The target was a putative 4-hydroxy-4-methyl-2-oxoglutarate aldolase from Actinomycetes.

Target sequence: MSGLADWDTPALSNALRRAGVAQSRTDGSIQRISGGSLLGTAVTATMRAREPGEDGVPVADLHRAVLAVEGPVAVVVQDVDEVPGAGAFLGEVNGTLLDALGISGFVTNGRVRDEPDLRGMGFAVHAAGLCVARAHMRLTAVGVPVRVGGLPVTPGDLLHGDQHGVLRIPPETASRLPALAEEIRAEEQAIVAWARSSDFTPAGLLELKRVRH

Starting minibinder sequence: SRIEEEKEELEELFEEEYEELVERFGRKLRRFRENGGDRNSEEYQELVRRYRRRLRAFWDDYDRRMEEIEER

The predicted pose of the binder on its target:
Amino acid sequence: MSGLADWDTPALSNALRRAGVAQSRTDGSIQRISGGSLLGTAVTATMRAREPGEDGVPVADLHRAVLAVEGPVAVVVQDVDEVPGAGAFLGEVNGTLLDALGISGFVTNGRVRDEPDLRGMGFAVHAAGLCVARAHMRLTAVGVPVRVGGLPVTPGDLLHGDQHGVLRIPPETASRLPALAEEIRAEEQAIVAWARSSDFTPAGLLELKRVRH
Amino acid sequence: SRIEEEKEELEELFEEEYEELVERFGRKLRRFRENGGDRNSEEYQELVRRYRRRLRAFWDDYDRRMEEIEER
């Protein structure tokens, strides 16, 4: 994970493309609500909130799964209601508890609440938006594959997130990405420097585009 | 049964103790950030690692005691 935190998700996306590796990322239905960048190992759960039910599991199951991970954690919660967002798992109370566990980020396709309190937390929050209530909120499973904003997440996946969204970092590629991102940055800076120089011409621009990857 | 009563008593005790530990660790992490500390710093990450180790030990102790009750 060394060096990944120095690059934003667009730079890492370009590096993955250069590496020839398929990308998985959240779509525009999920946006960053608060906090900074996220880099962490996924711990997953599902939830429901729209209808009452007796299919809840203890929140402590999620906490114990977080504690079993060495290093930074991204908690990923899929709201499995047919229409997500009826009630929030993440608000002041659960946020304070997860903050005490030192998580790096929280990602959901559902909605969150208590946004002013979440701004004070030590982790990034990505969600579909805000909602008013907890409703009939309960966690329904921990440690299962989930899908949030079109991104499939399996427990243990490495996730990187910023204001653009959340990107899954394939483990076999992770160590290569900082160097690839640096190569691309240097190439782009050379084009920008040339474009700002007195040598800039239409013909020169066509030649630079011919060398592109 | 007596075994089930013992398990319920252990659960309640551990829930109270867990809440106290989590609240205490959370306050220390929050205070670090409020005092201008960087959550990406090695100092902050060491606090997180230390608190997680203690919480893991807490749950290991819970599991051990629960197993002892089950064996009776």
């Amino acid at each position: 994970m060394s060096g990944l935190a120095d690059w934003d998700t667009p730079a890492l996306s370009n590096a993955l493309r250069r590496a020839g590796v398929a990308q998985s990322r959240t779509d525009g239905s999920i946006q960053r609500i608060s906090g900074g960048s996220l880099l962490g190992t996924a711990v997953t759960a599902t939830m429901r909130a729209r209808e009452p039910g007796e299919d809840g599991v203890p929140v402590a199951d999620l906490h114990r799964a977080v504690l079993a991970v060495e290093g930074p954690v991204a908690v990923v919660v899929q709201d499995v209601d047919e229409v997500p967002g009826a009630g929030a798992f993440l608000g002041e109370v659960n946020g304070t508890l997860l903050d005490a566990l030192g998580i790096s980020g929280f990602v959901t396709n559902g909605r969150v609440r208590d946004e002013p309190d979440l701004r004070g937390m030590g982790f990034a929050v990505h969600a579909a938006g805000l909602c008013v209530a907890r409703a009939h909120m309960r966690l329904t499973a921990v440690g299962v594959p989930v899908r949030v904003g079109g991104l499939p997440v399996t427990p243990g996946d490495l996730l990187h997130g910023d204001q653009h969204g959340v990107l899954r970092i394939p483990p076999e590629t992770a160590s290569r990405l900082p160097a690839l991102a640096e190569e691309i940055r240097a190439e782009e800076q050379a084009i920008v420097a040339w474009a700002r120089s007195s040598d800039f011409t239409p013909a020169g621009l066509l030649e630079l585009k011919r060398v592109r990857h | 049964s007596r075994i089930e009563e013992e398990k319920e008593e252990l659960e309640e005790l551990f829930e109270e103790e867990y809440e106290e530990l989590v609240e205490r660790f959370g306050r220390k992490l929050r205070r670090f950030r409020e005092n201008g500390g960087d959550r990406n710093s090695e100092e902050y990450q060491e606090l997180v690692r230390r608190y997680r180790r203690r919480l893991r030990a807490f749950w290991d102790d819970y599991d051990r005691r629960m197993e002892e009750i089950e064996e009776r």

All structures and outcomes here are computed predictions, and none was tested by experiment.

The first step made the binder edits L29R, V48H, R52F and L55M. In the first helix, L29 had rested on target A100. In the second, V48 had met target G102, L55 and R52 had lain against target L67, and R52 had hydrogen-bonded to the backbone of target G71, L101 and G102. Predicted affinity fell far below that of the starting design, which remained the running best. The variant could not be placed reliably, so its contacts offered no explanation, although phenylalanine cannot supply arginine's hydrogen bonds.

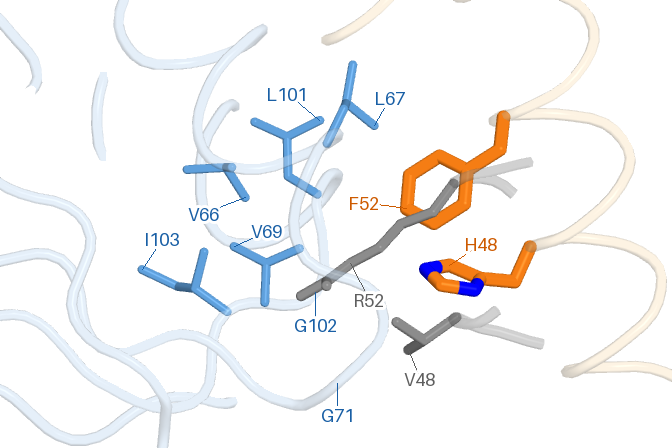
R52F and V48H near target L67, G71, L101 and G102, with old side chains gray, new ones orange and target residues blue. Here and below, any dashes link polar atoms that lie close in one sampled model; the description keeps to bonds found in a majority of the models.

The second step made V22A and G26H in the first helix, where V22 had pressed on target L97 and G26 had grazed target A100. With these edits, affinity was predicted to increase, and the variant became the running best. H26 lay against target T96, D99 and M121 and hydrogen-bonded to that aspartate. A22 kept only light contacts, binder F25 settled on target A100, and binder Y18 lost its hydrogen bond to target H63. Histidine probably filled space that glycine had left empty, though neither edit was tested alone.

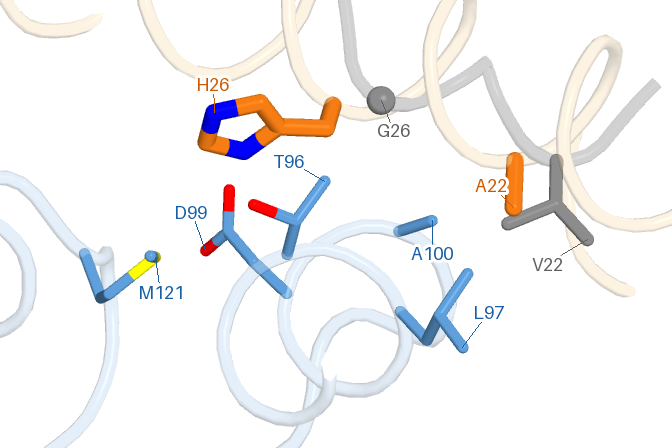
G26H and V22A beside target T96, L97, D99, A100 and M121.

The third step combined A22E, R52S, R56Y and Y62E. A22 had brushed target L97 and A100, and Y62 target R64, while both arginines had touched target L67 and bonded to backbone at or near it. Following these edits, the binder was expected to bind less tightly, and they were dropped. It adopted another pose, with E22 paired with target R48 and both S52 and Y56 against target P145. Losing the arginines while adding charge beside a nonpolar patch probably disfavored the original site.

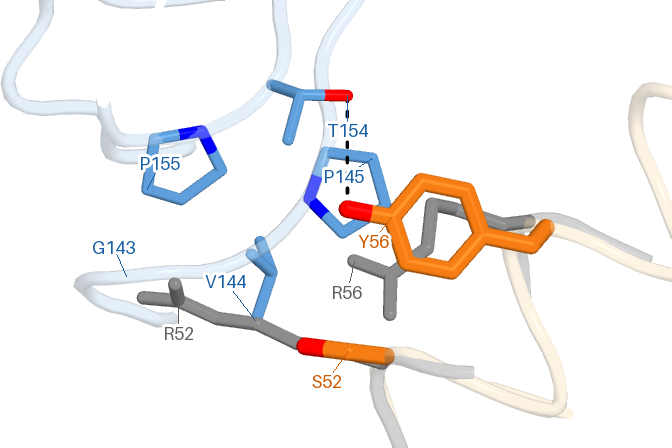
R52S and R56Y with target V144, P145 and T154.

The fourth step paired R39K with R52M. From the binder's connecting loop, R39 had bonded to the backbone of target S37 and G122, as R52 had to that of target V69, G71 and L101. Set against the running best, the variant's computed affinity came out far behind. M52 lay against target L67 and L101 without hydrogen bonds, and K39 only skimmed target G120 to G122. Nonpolar contact apparently could not replace the lost backbone bonds.

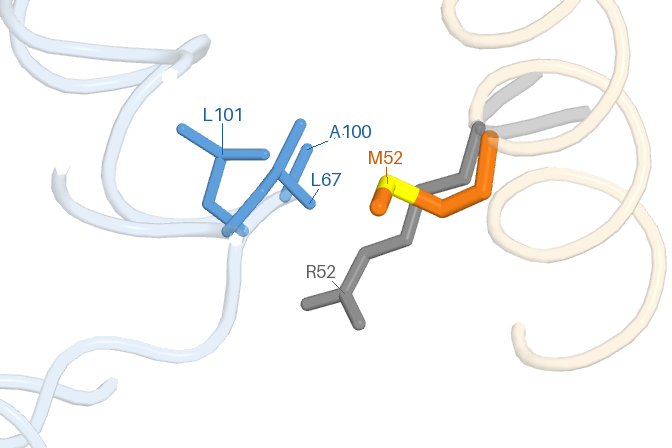
R52M beside target L67, A100 and L101.

The fifth step made L29R and R39H, replacing the leucine on target A100 and the arginine bonded to target S37 and G122. The pair was predicted to destabilize the complex greatly and was discarded. No dependable pose emerged to show why, but a long, charged side chain at binder position 29 plausibly suited the target's small nonpolar alanine poorly.

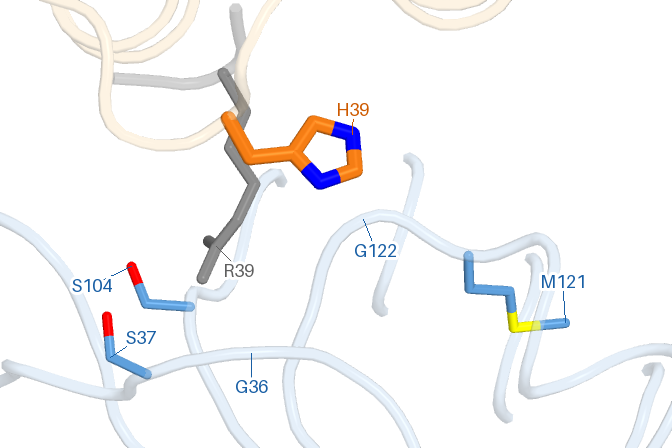
R39H near target S37, M121 and G122.

The sixth step introduced E19N, E23F, E46A and W59F. E19 and E23 had grazed target L97 and T96 respectively, E46 had made no lasting contact, and W59, in the second helix, had covered target A60 and R64. Given these edits, the binder was predicted to bind better, and it became the running best. F23 lay across target T96 and L97, F59 reached target H63 and L67 as well as A60 and R64, and Y18 regained its hydrogen bond. Exchanging a carboxylate for a ring beside a target leucine plausibly helped, but no edit was isolated.

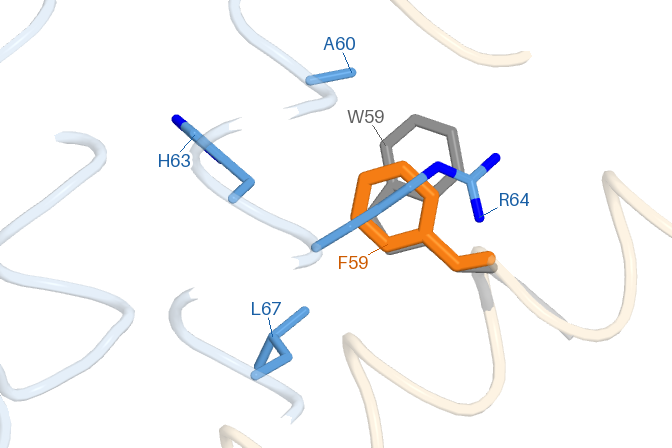
W59F among target A60, H63, R64 and L67.

The seventh step made H26L, Y51R, R52K and F59N. H26 had bonded to target D99, Y51 had brushed target A100, R52 had bonded to the backbone of target V66, V69 and L101, and F59 had spanned the target helix from A60 to L67. Modelled affinity decreased sharply relative to the running best. L26 made no hydrogen bond, N59 touched only target R64, and R51 remained peripheral. K52 still bonded to the backbone of target V69 and G71, but not L101. Several anchors probably weakened together.

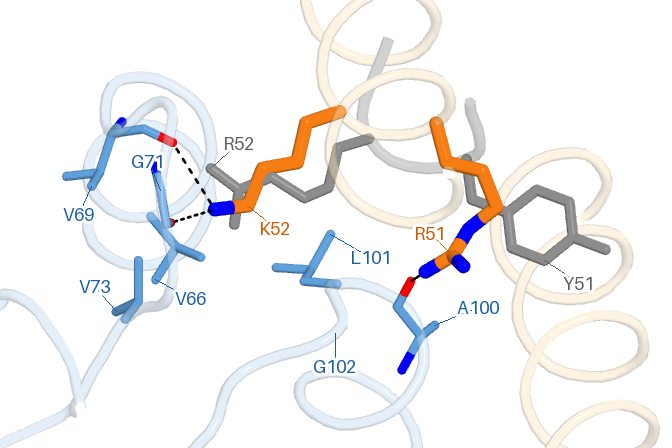
R52K and Y51R near target V66, V69, G71, A100 and L101.

The eighth step combined E15D, Y18F, N35A and R39I. E15 and N35 had stood clear of the target, Y18 had leaned on and hydrogen-bonded to target H63, and R39 had held target G122. With these edits, affinity was expected to stay about level, and the running best was retained. F18 still leaned on the histidine, I39 merely grazed the glycine, and binder L55 gained contact with target L101. The hydrogen bonds of Y18 and R39 thus seemed dispensable, pointing to R52M and L29R as the likelier causes of the losses in the fourth and fifth steps.

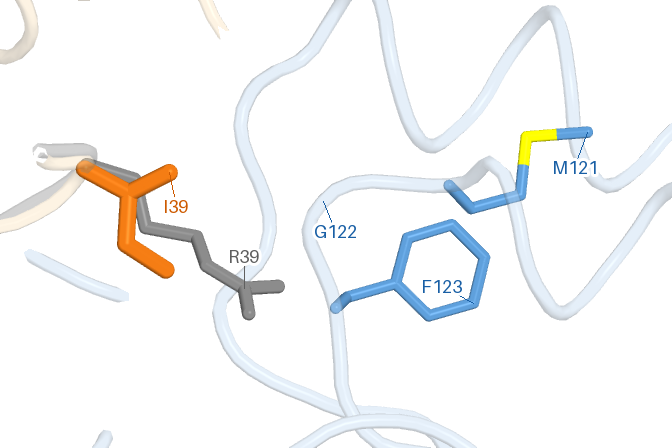
R39I beside target M121, G122 and F123.

The ninth step made Y18F, K28E, R30K and R72Q. Apart from Y18 on target H63, only R30 had reached the target, lightly at G120. Following these edits, the binder was predicted to bind about as tightly as the running best, which stood. F18 and K30 kept the same neighbors, and the two changes of charge probably mattered little because they lay outside the contact surface.

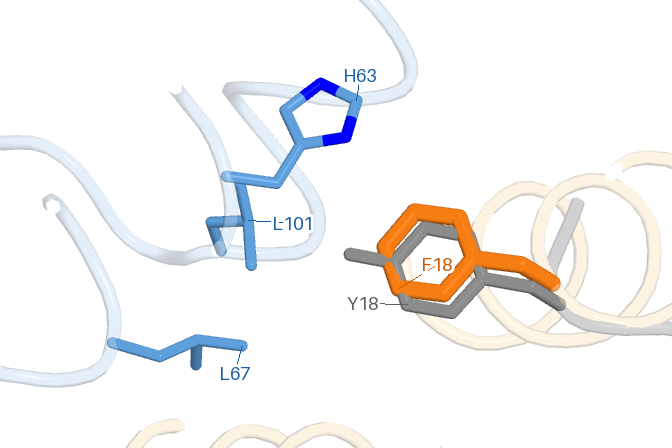
Y18F with target H63, L67 and L101.

The tenth step introduced Y18M, N19S, A22I and R56F. Y18 had engaged target H63, N19 and A22 had skimmed target L97, and R56 had bonded to the backbone of target L67. The variant's predicted affinity came out behind the running best. I22 fitted against target L97 and A100, but binder F23 lost its hold on that leucine. M18 scarcely reached the histidine, and F56 touched target L67 without bonding to it. The added nonpolar contact apparently did not repay these losses.

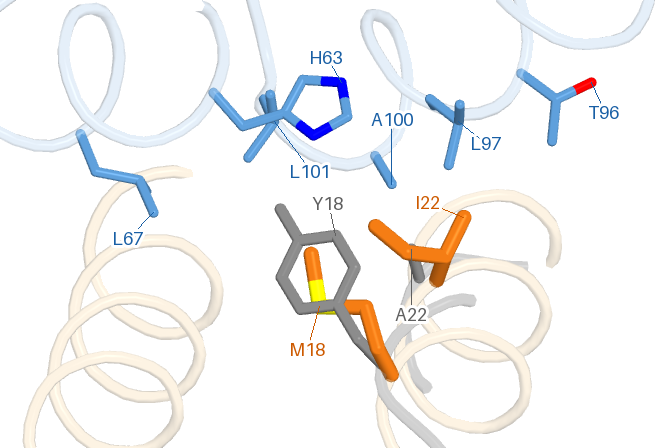
A22I and Y18M near target H63, L97 and A100.

The eleventh step made F23H, H26N, R52I and D63W. F23 had covered target T96 and L97, H26 had bonded to target D99, R52 had bridged the backbone of target V66, V69 and L101, and D63 had formed a salt bridge with target R64. The computed outcome was a greatly destabilized complex, and the edits were dropped. With no trustworthy pose and four interface residues replaced, the cause could not be assigned.

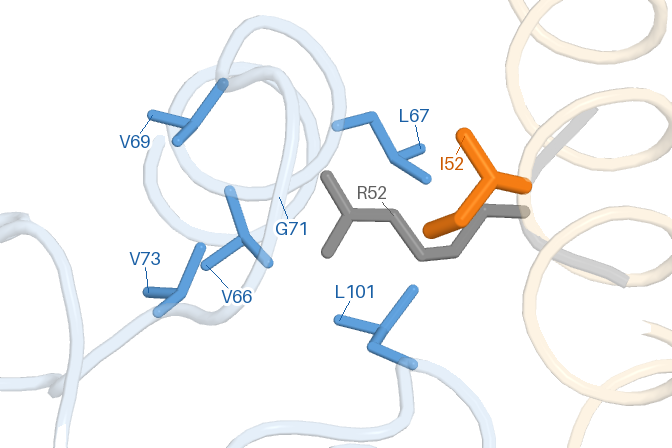
R52I overlaid near target V66, L67, V69 and L101.

The twelfth step combined Y18F, F25Y, R50K and F59W. Y18 had bonded to target H63, F25 had brushed target A100, R50 had lacked a steady partner, and F59 had touched target A60, H63, R64 and L67. So edited, the binder was expected to bind much like the running best, which was kept. W59 met only target A60 and R64. Either aromatic seemed adequate there, which made E23F a likelier source of the sixth step's gain than W59F.

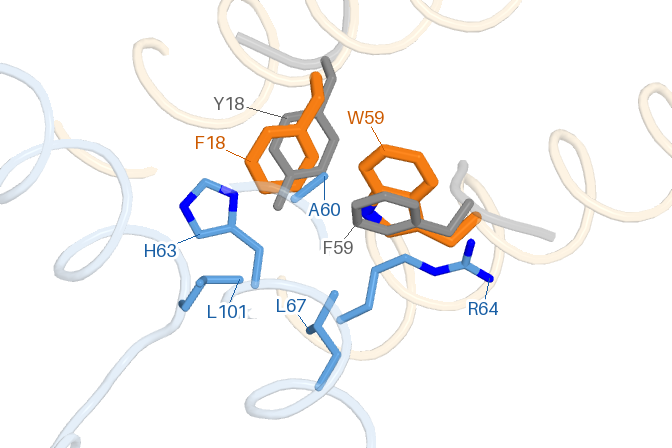
F59W and Y18F beside target A60, H63, R64 and L67.

The thirteenth step made Y18F, L21A, F25Y and Y51L. Y18 had sat on target H63, L21 had made no regular contact, and F25 and Y51 had grazed target A100. Predicted affinity roughly matched the running best, and nothing was carried forward. L51 drew clear of the target, while binder L55 gained contact with target A100 and L101. The ring at binder position 51 apparently contributed little that could not be replaced.

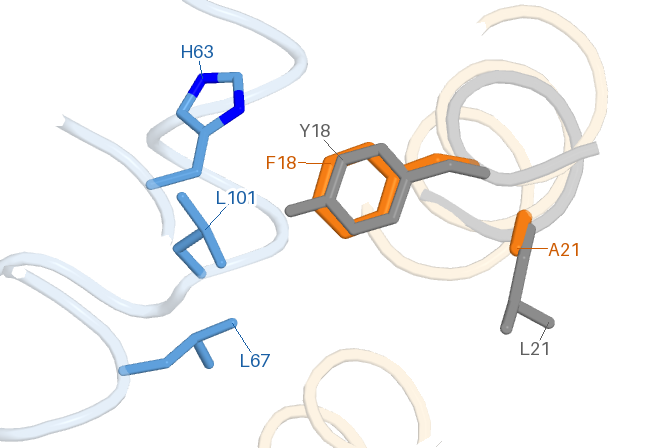
Y18F and L21A with target H63, L67 and L101.

The fourteenth step paired F25Y with E42P. F25 had lightly touched target A100, and E42, early in the second helix, had stayed off the target. With this pair, modelled affinity held about steady, as did the running best. Y25 sat more firmly on the alanine without evident benefit. Proline was probably tolerated because a helix's first turn does not need its backbone NH groups for helical hydrogen bonds.

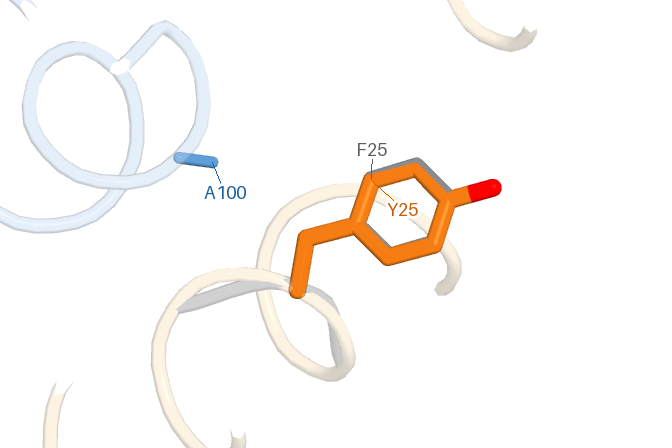
F25Y beside target A100.

The fifteenth step introduced F25W, L29Y, R56K and Y62F. F25 and L29 had shared target A100, R56 had bonded to the backbone of target L67, and Y62 had skimmed target R64. Following these edits, the binder was predicted to bind far less tightly than the running best. Its pose shifted, placing W25 on target A100 and Y29 on target T96. K56 lost steady contact, F23 left its patch, and H26 lost its bond to target D99. The two bulkier side chains may have levered the first helix out of position.

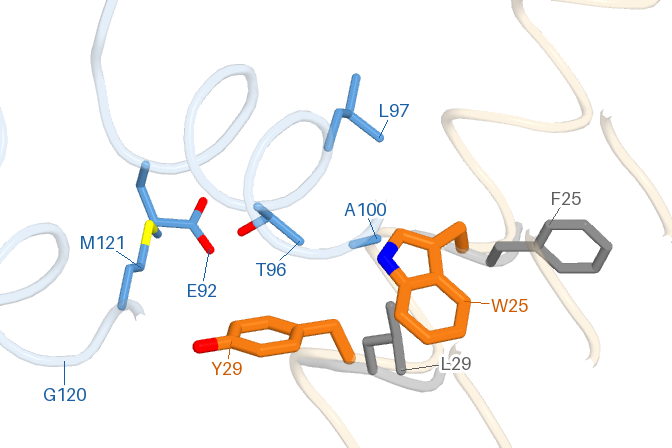
L29Y and F25W near target T96, L97 and A100.

The sixteenth step made Y18F and R30K, at residues that had engaged target H63 and grazed target G120 respectively. Computed affinity came out about even with the running best, which stayed in place. F18 kept its ring against the histidine, again suggesting that the tyrosine hydroxyl was optional.

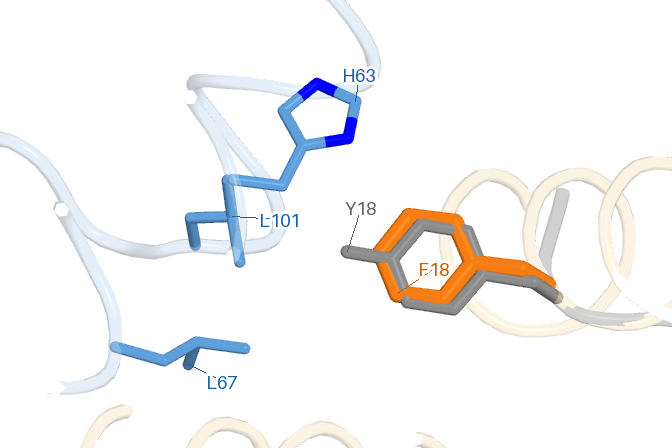
Y18F near target H63, L67 and L101.

The seventeenth step made N40D in the loop and L47M in the second helix, where neither residue had consistently touched the target. The edits were predicted to leave the complex essentially unchanged and were not kept. Neither new side chain engaged the target, which probably explained the indifference.

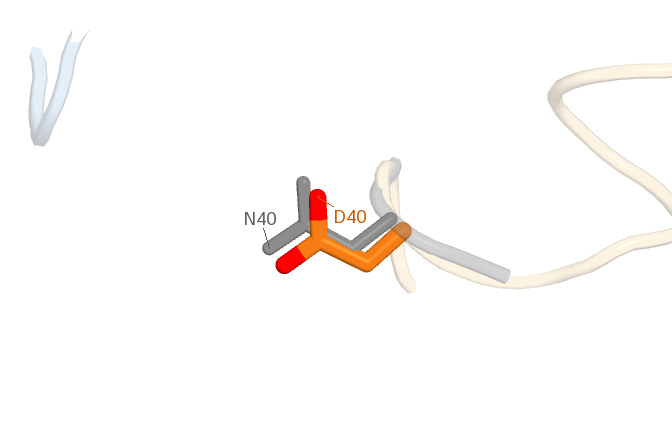
N40D, with no target residue close enough to be drawn.

The eighteenth step paired Y18F with R49K. Y18 had bonded to target H63, whereas R49 had had no steady partner. Given these edits, the binder was expected to bind about equally well, and the running best stood. F18 stayed on the histidine, and K49 remained free. Binder L55 gained target L101 while L29 and R39 loosened their packing, shifts that apparently balanced or mattered little.

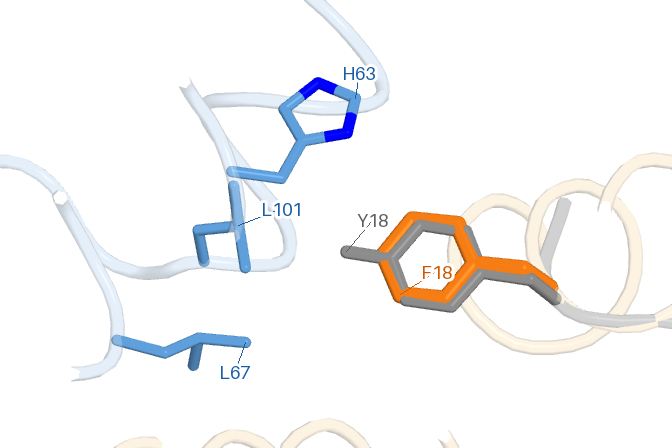
Y18F beside target H63, L67 and L101.

The best design overall came from the sixth step. It carried V22A and G26H together with E19N, E23F, E46A and W59F, had a confidently modelled interface, and was predicted to bind better than the start.

Final sequence: SRIEEEKEELEELFEEEYNELAFRFHRKLRRFRENGGDRNSEEYQALVRRYRRRLRAFFDDYDRRMEEIEER

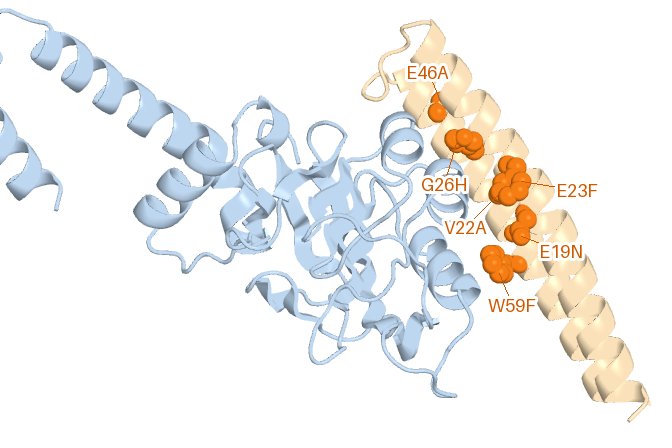
The whole final complex, with the target pale blue, the binder pale orange and side chains that differ from the start as orange spheres.

The predictions favored a binder that combined hydrogen bonds to the target's exposed backbone with rings laid on its helices. Arginine at binder position 52 had the strongest case, since its branched tip could bond to target V66, V69 and L101 while the side chain lay along target L67 and L101. Every variant replacing it fared worse, even with lysine, although each carried other edits. Also favored were histidine at 26 against target D99, phenylalanine at 23 on target T96 and L97, a small residue at 22, leucine at 29 by target A100, and arginine at 56 for the backbone of target L67. Binder position 18 accepted tyrosine or phenylalanine against target H63, and position 59 phenylalanine or tryptophan over target A60 and R64. Binder R33 and D63 formed salt bridges with target D99 and R64 respectively, though their separate worth was untested.

The predictions argued against trading the arginines at 52 and 56 for nonpolar contact, placing charge or a bulky ring at 29, or giving up the rings at 18, 23 and 59. Edits away from the interface were generally tolerated but brought no predicted gain on their own.